# Tuning a minibinder against a MarR family regulator

The target was a DNA-binding MarR family transcriptional regulator from Micrococcales.

Target sequence: MLVIMADNPLDDMLCFSLYAASRSVSQAYRAVLAEHDITYPQFLVLVSLHQSGEASVGELGAMMHLDSGTLSPLLQRLESRGYLTRERRPGNERVVVVALTPEGVTLRREVIAAVDCLAAAYGIEPGELGALLATLQRITTNMTELTATRKAVS

Starting binder sequence: QEPEGPSFIVAQPPFQATIAFKKGPDEKAAERTIAFMRVWIRENPDSFSLPYAKVGLKELEEAVRKHRQ

Modelled complex:
């Protein structure tokens, strides 16, 4: 078997490959999203609220694989700009519901349209995307499970 | 009012629906995604995501068809 050495030894590491790809994708999205003054994580919040326009903070955290300490500042900035509201659920004060405003719905539509051109920039063939997504989701699940097991033992 | 399922960015809705359907078939959920994607494809003929949407939809339709057999 022929082994080809990369010029950068980090290119042989799965963890670095994921890190570099994630950073590069985020940077590409940031360039496109700049016209709307929206960061990539804020864009993900908007997309995560797609079905009903609302979700609990807990649900968003689960969908985005983020804890509340990371998620709360993202939500606060979008709220302060008038794109979403956060309210405690009547009859269950422990649940905070995040909902898009009409301006937030409009922004989400505009940002999704703006980033559409990036779909082809990934260089992924249409027939390859499903398997790639399944693999990436399996990695996320495995690492999340590992972290949860370690937390439960401590 | 938007249908169930996200606005399409990278053809994710039909691929995610196929993954979910294979884990636990729910024909009503799959048909809602199929209906959404058919409309989206018709209304977005110039989208860069269109080839991904078409492949994803075809794969979801195939998964449902195989389950019914």
């Amino acid at each position: 078997m022929l082994v080809i050495m990369a010029d950068n030894p980090l290119d042989d590491m799965l963890c670095f490959s994921l890190y570099a790809a994630s950073r590069s994708v985020s940077q590409a999205y940031r360039a496109v999203l700049a016209e709307h003054d929206i960061t990539y994580p804020q864009f993900l919040v908007l997309v995560s609220l797609h079905q009903s326009g609302e979700a609990s903070v807990g649900e968003l955290g689960a969908m985005m694989h983020l804890d509340s300490g990371t998620l709360s500042p993202l939500l606060q900035r979008l709220e302060s700009r008038g794109y979403l509201t956060r309210e405690r659920r009547p009859g269950n004060e422990r649940v905070v519901v995040v909902a898009l405003t009409p301006e937030g719905v409009t922004l989400r539509r505009e940002v999704i349209a703006a980033v559409d051109c990036l779909a082809a920039a990934y260089g992924i063939e249409p027939g390859e995307l499903g398997a790639l997504l399944a693999t990436l989701q399996r990695i996320t699940t495995n690492m999340t499970e590992l972290t949860a097991t370690r937390k439960a033992v401590s | 009012q938007e249908p169930e399922g996200p606005s399409f960015i990278v053809a994710q809705p039909p691929f995610q629906a196929t993954i979910a359907f294979k884990k636990g078939p729910d024909e009503k959920a799959a048909e809602r995604t199929i209906a959404f994607m058919r409309v989206w494809i018709r209304e977005n003929p110039d989208s860069f995501s269109l080839p991904y949407a078409k492949v994803g939809l075809k794969e979801l339709e195939e998964a449902v068809r195989k389950h019914r057999q």

Every structure and outcome here was predicted by computer, with nothing measured in a lab.

## 1. E2P+P6E

The binder's Glu2 formed a salt bridge with target Arg109, while Pro6, in the same loop, grazed target His50. The mutant showed no clear predicted change, so the starting design remained the running best. Pro2 had no stable partner, and Glu6 only brushed target His50 and Arg108, suggesting that the salt bridge was dispensable.

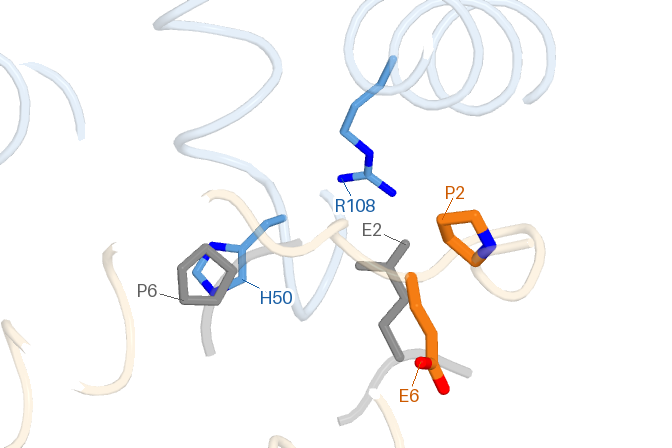
P6E and E2P near target His50 and Arg108, with old side chains gray, new ones orange and target residues blue. These views use one predicted model apiece and draw its polar contacts as dashes; the text counts only contacts that most of the models share.

## 2. S49N+Y52L

In binder helix 3, Ser49 hydrogen-bonded to target Asp116, while Tyr52 bonded to the backbone of target Ile124 and rested on Pro126 and Leu129. Replacing both brought a predicted loss, and the mutant was dropped. It could not be placed reliably on the target. Losing the compact serine, the aromatic ring or both may have been responsible.

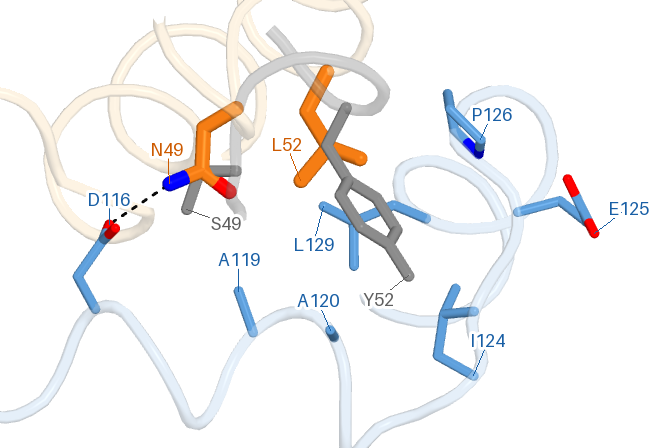
Y52L and S49N, with target residues including Asp116, Ile124, Pro126 and Leu129.

## 3. E2K+I9T

These substitutions reversed the charge of binder Glu2, the partner of target Arg109, and shrank helix 1's Ile9, which lay against target Val47 and Ile112. The prediction hardly moved, and neither was kept. Lys2 and Thr9 made no lasting contacts, so the original ones apparently contributed little in this pose.

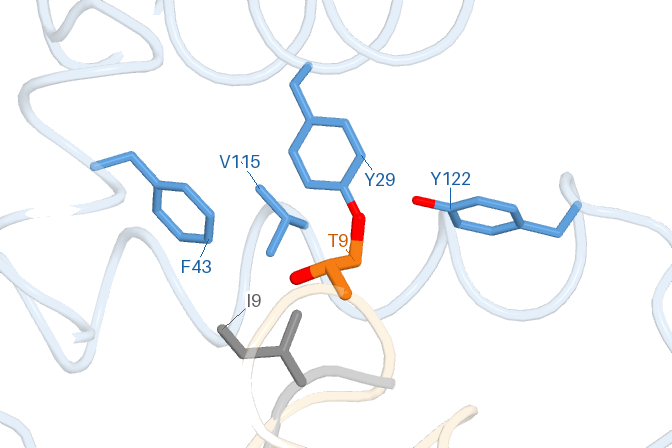
I9T, with target Tyr29, Phe43, Val115 and Tyr122.

## 4. G5R+Y52F

Binder Gly5, in a loop, skimmed target His50 and Gln51, and binder Tyr52 bonded to the target's Ile124 backbone. With no real predicted change, the running best stood. Arg5 found no steady partner. Phe52 lost the hydrogen bond but sat against target Ala119, Pro126 and Leu129, hinting that the ring mattered more than its hydroxyl.

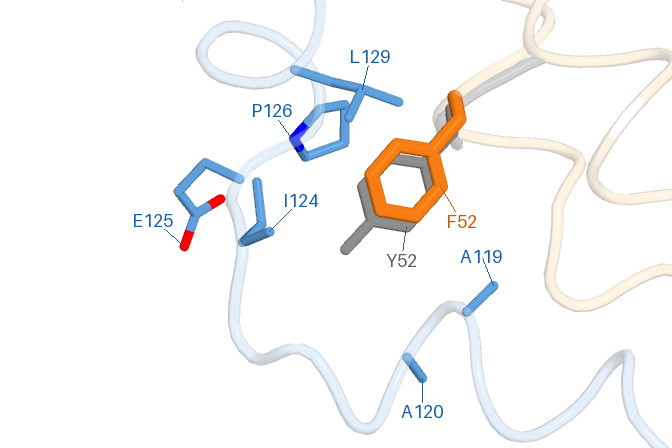
Y52F among target residues including Ala119, Ile124, Pro126 and Leu129.

## 5. S47V+F48H

In the binder loop before helix 3, Ser47 hydrogen-bonded to target Asp116. Its neighbor Phe48 did so through its backbone, while leaning on target Asp116 and Cys117. The mutant came out about level with the running best and was not retained. Its modelled placement was uncertain, so contacts could not explain the result.

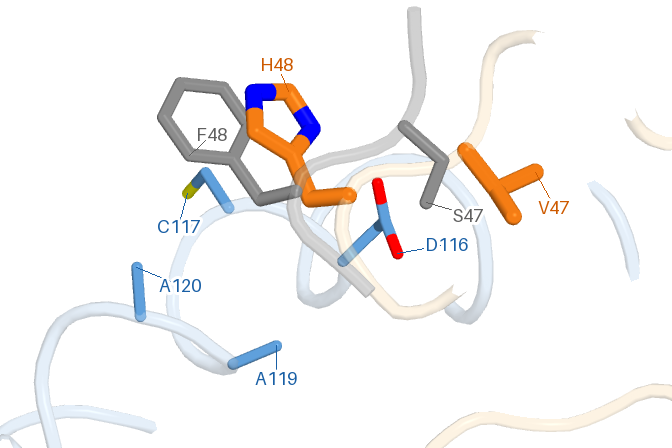
F48H and S47V, with target Asp116, Cys117, Ala119 and Ala120.

## 6. Y52E+V55L

Tyr52 and Val55 of binder helix 3 both pressed against target Pro126. A predicted loss followed their replacement, and the pair was discarded. No dependable pose emerged. Glutamate plausibly suited this nonpolar patch poorly, and as in mutant 2 the ring at position 52 was gone, though the larger Leu55 could also have contributed.

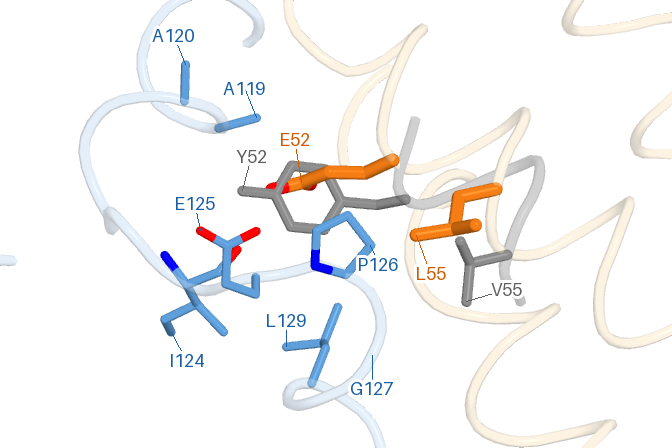
Y52E and V55L, with target residues including Ile124, Pro126 and Leu129.

## 7. P6D+I9T

Binder Pro6 lightly touched target His50, and binder Ile9 met target Val47 and Ile112. The predicted effect was neutral, leaving the running best in place. Asp6 formed a salt bridge with target Arg108, while Thr9 only grazed Ile112. The new charge pair may have offset lost packing, or neither may have counted for much.

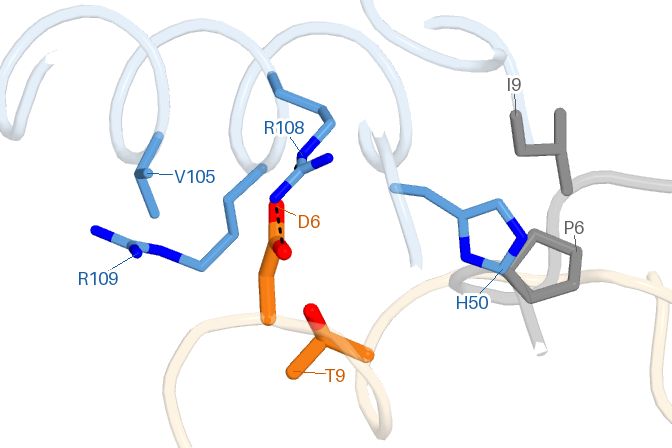
I9T and P6D, with target His50, Val105, Arg108 and Arg109.

## 8. P6E+S47D

Acidic side chains replaced binder Pro6, beside target His50, and binder Ser47, which bonded to target Asp116. Neither a gain nor a loss was predicted, and both were left behind. In a shifted pose, Glu6 brushed target Arg109 and Asp47 had no stable contact. Binder Phe48 and Ser49 lost their bonds to Asp116, and Phe48 traded target Cys117 for Ala120. Charge repulsion might explain the shift, but the contacts did not explain the level outcome.

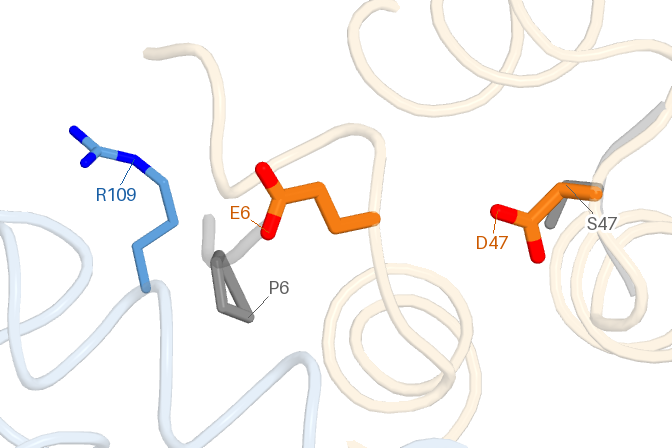
P6E and S47D, with target Arg109.

## 9. E2Q+I19Y

Binder Glu2 paired with target Arg109, and Ile19 of helix 1 rested on target Ala134. This mutant left the prediction essentially unchanged and was set aside. Gln2 lost the salt bridge, and Tyr19 just reached target Gln137. Both sites seemed tolerant of substitution.

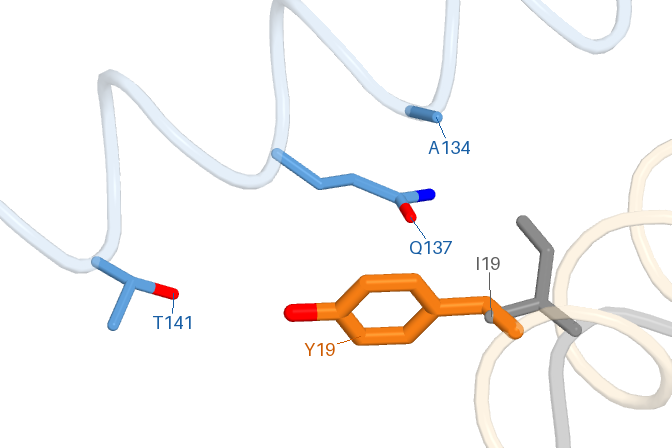
I19Y near target Ala134, Gln137 and Thr141.

## 10. P3Y+E4D

Neither Pro3 nor Glu4, in the binder's opening loop, had a steady target contact. Substituting them produced a predicted gain, and the mutant became the running best. Tyr3 grazed target Gln51, and the Asp4 backbone bonded to target His50. Nearby, binder Pro6 settled on target Ser48, while binder Ser7 gained a backbone-to-backbone bond with target Val47 and lay against Arg108. The benefit probably came from seating the whole loop, although neither substitution was tested alone.

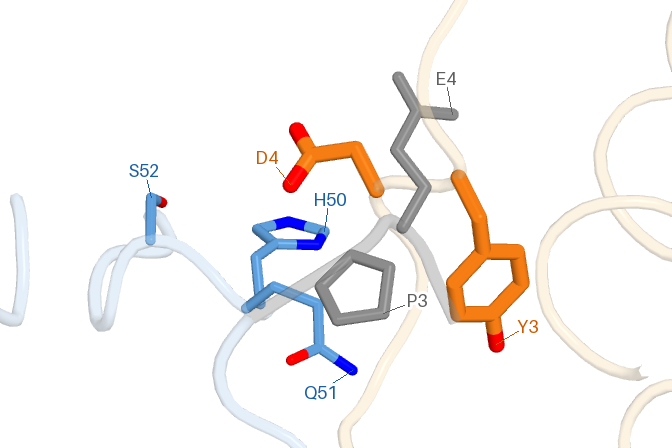
E4D and P3Y beside target His50, Gln51 and Ser52.

## 11. I9F+Q16Y

In helix 1 of the new running best, Ile9 contacted target Phe43 and Val115, and Gln16 hydrogen-bonded to target Gln137. Aromatic replacements made no appreciable predicted difference and were not kept. Phe9 only skimmed Phe43, whereas Tyr16 lay on target Leu133 and Gln137. Binder Ile19 also reached Gln137, but binder Pro6 left target Ser48, so the changes may have cancelled out.

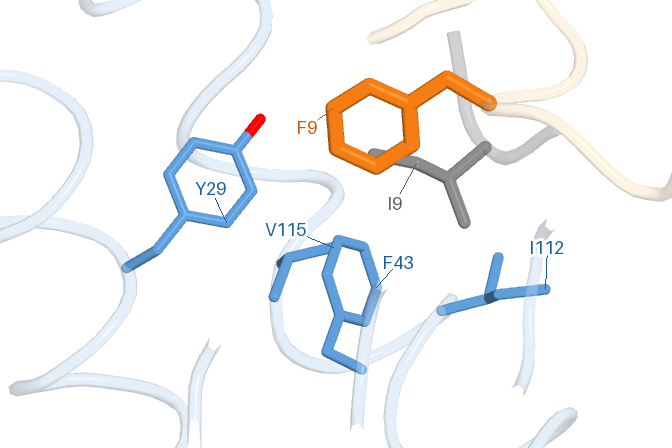
I9F, with target Tyr29, Phe43, Ile112 and Val115.

## 12. F15Y+F48Y

Each substitution added a hydroxyl to a binder ring. Phe15 in helix 1 covered target Leu129, Gly130 and Leu133, while Phe48 leaned on target Asp116 and Cys117. The result was a predicted gain, and both were carried forward. The tyrosines preserved the old contacts, and Tyr15 added a hydrogen bond to the backbone of target Pro126. Anchoring the ring without sacrificing packing was a likely advantage, though Tyr48 could have shared the credit.

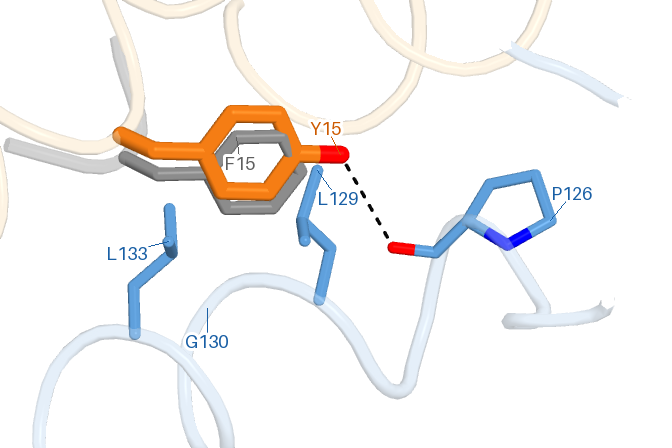
F15Y against target Pro126, Leu129, Gly130 and Leu133.

## 13. D4A+Y15R

Binder Asp4 now hydrogen-bonded with target His50, Gln51 and Ser52, and binder Tyr15 spanned the target patch from Pro126 to Leu133. The mutant suffered a large predicted loss and was rejected. Ala4 merely brushed His50, while Arg15 bonded to the target's Gly130 backbone and touched Leu133. The pose moved, bringing binder Pro51 onto target Pro126 and binder Tyr52 onto target Ala119. Meanwhile, binder Pro6 left target Ser48, and binder Ser7 lost its backbone bonds to target Val47 and Leu49. A loosened loop and the missing ring may both have hurt.

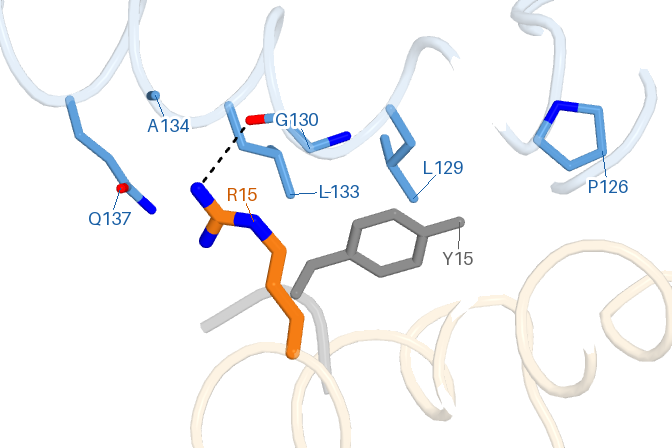
Y15R, with target residues including Pro126, Gly130 and Leu133.

## 14. S7P+S47I

Binder Ser7 paired its backbone with target Val47 and Leu49 and bonded to Arg108, while binder Ser47 bonded to target Asp116. These substitutions gave a predicted loss and went no further. Pro7 still touched Val47 and Arg108 but made no hydrogen bonds, and Ile47 only grazed Asp116. Helix 3 gained contacts, but binder Pro6 and Phe36 left target Ser48 and Gln51, respectively. Proline, rigid and lacking a backbone NH, may have unsettled the opening loop, although bulky Ile47 could not be excluded.

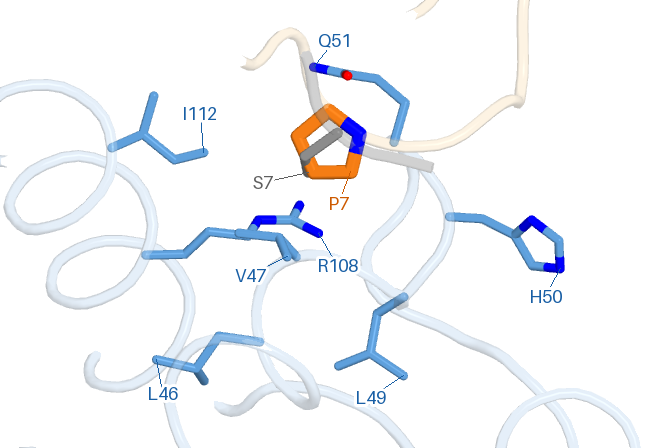
S7P among target residues including Val47, Leu49 and Arg108.

## 15. S7A+F36Y

Here alanine replaced binder Ser7, the partner of target Val47, Leu49 and Arg108, and tyrosine replaced helix 2's Phe36, which rested on target Gln51. The prediction held steady, and so did the running best. Ala7 retained only packing against Arg108, and Tyr36 stayed on Gln51. Ser7's hydrogen bonds thus looked expendable, making their removal alone an unlikely explanation for mutant 14.

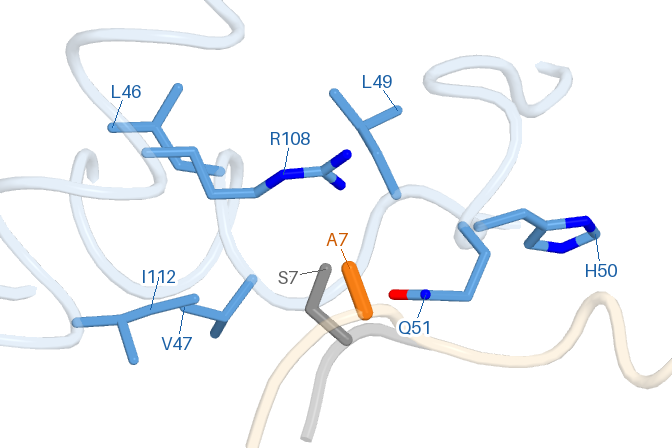
S7A, with target residues including Val47, Leu49, Gln51 and Arg108.

## 16. P13Q+S47A

Pro13 in binder helix 1 had no stable target contact, and binder Ser47 hydrogen-bonded to target Asp116. A large predicted gain made this mutant the running best. Gln13 had no steady partner either, and Ala47 scarcely reached Asp116, but the pose shifted. The binder's opening loop gave up contacts with target Val47, Ser48 and Leu49. Instead, binder Pro6 lay against Asp116, and the backbones of Ser7 and Phe8 bonded to it. Removing a proline may have reshaped helix 1, and alanine may have freed room around Asp116, but their effects were not separated.

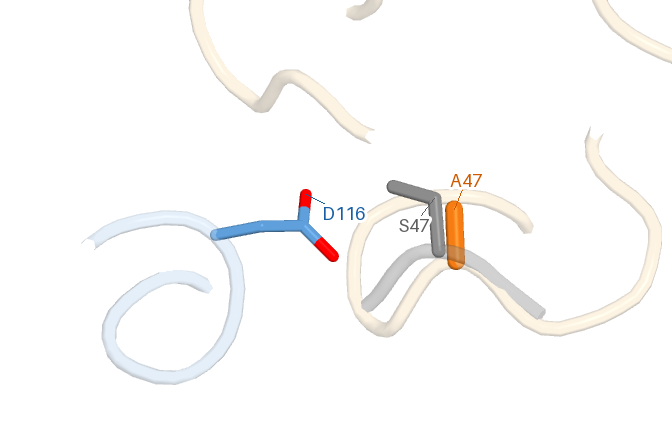
S47A beside target Asp116.

## 17. Y15F+A47S

Both substitutions restored starting residues. Binder Tyr15 had bonded to the target's Pro126 backbone and covered Leu129 and Gly130, while binder Ala47 sat at the edge of target Asp116. The predicted loss was large, and the running best stayed. Phe15 lay on target Leu129, Gly130 and Leu133 without the hydrogen bond, and Ser47 found no steady partner. Binder Asp4 gained a salt bridge with target Arg108, but Asp116 lost its contact with binder Pro6 and its bond to the Tyr48 backbone, and binder Ile9 left target Ile112. Gln13 was still present, so the Tyr15 hydroxyl, Ala47 or both appeared important.

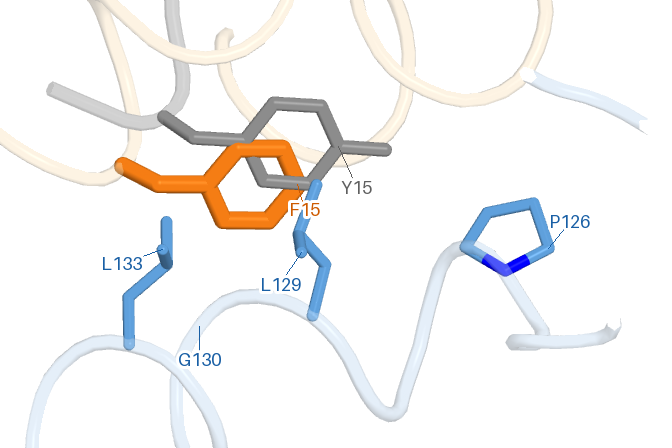
Y15F, with target Pro126, Leu129, Gly130 and Leu133.

## What this target wanted from a binder

The overall best was mutant 16, which carried P3Y+E4D+P13Q+F15Y+S47A+F48Y. It showed a large predicted gain over the start and a confidently modelled interface.

Final binder sequence: QEYDGPSFIVAQQPYQATIAFKKGPDEKAAERTIAFMRVWIRENPDAYSLPYAKVGLKELEEAVRKHRQ

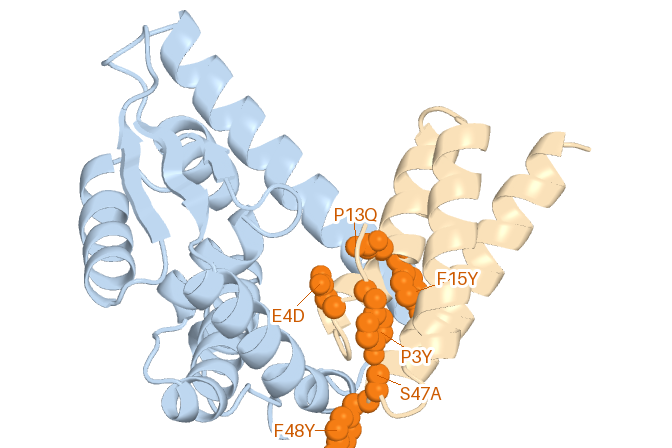
The final complex, with the target pale blue, the binder pale orange and side chains that differ from the start as orange spheres.

The predictions favored a binder that surrounded target Asp116 with hydrogen bonds, drawn from the backbones of Ser7, Phe8, Tyr48 and Ser49 and from the small Ser49 side chain. That arrangement arrived with glutamine at binder position 13 and alanine at 47, although neither made much contact itself.

They also favored aromatic rings around target Pro126 and Leu129. At binder position 15, tyrosine combined packing with a bond to the target backbone, while at 52 either tyrosine or phenylalanine served in the starting pose. Nonpolar binder side chains filled out the interface: Phe8 against target Ala119, Tyr122 and Leu129, Ile9 against target Val47 and Ile112, Ile19 against target Leu133 and Ala134, and Val55 against target Pro126. Binder Tyr48 covered target Cys117, and binder Gln16 bonded to target Gln137.

The binder changes to avoid, each seen only in a pair, were leucine or glutamate at 52, arginine at 15 with alanine at 4, proline at 7 with isoleucine at 47, and the joint return to Phe15 and Ser47. Salt bridges from the opening loop brought no evident predicted benefit.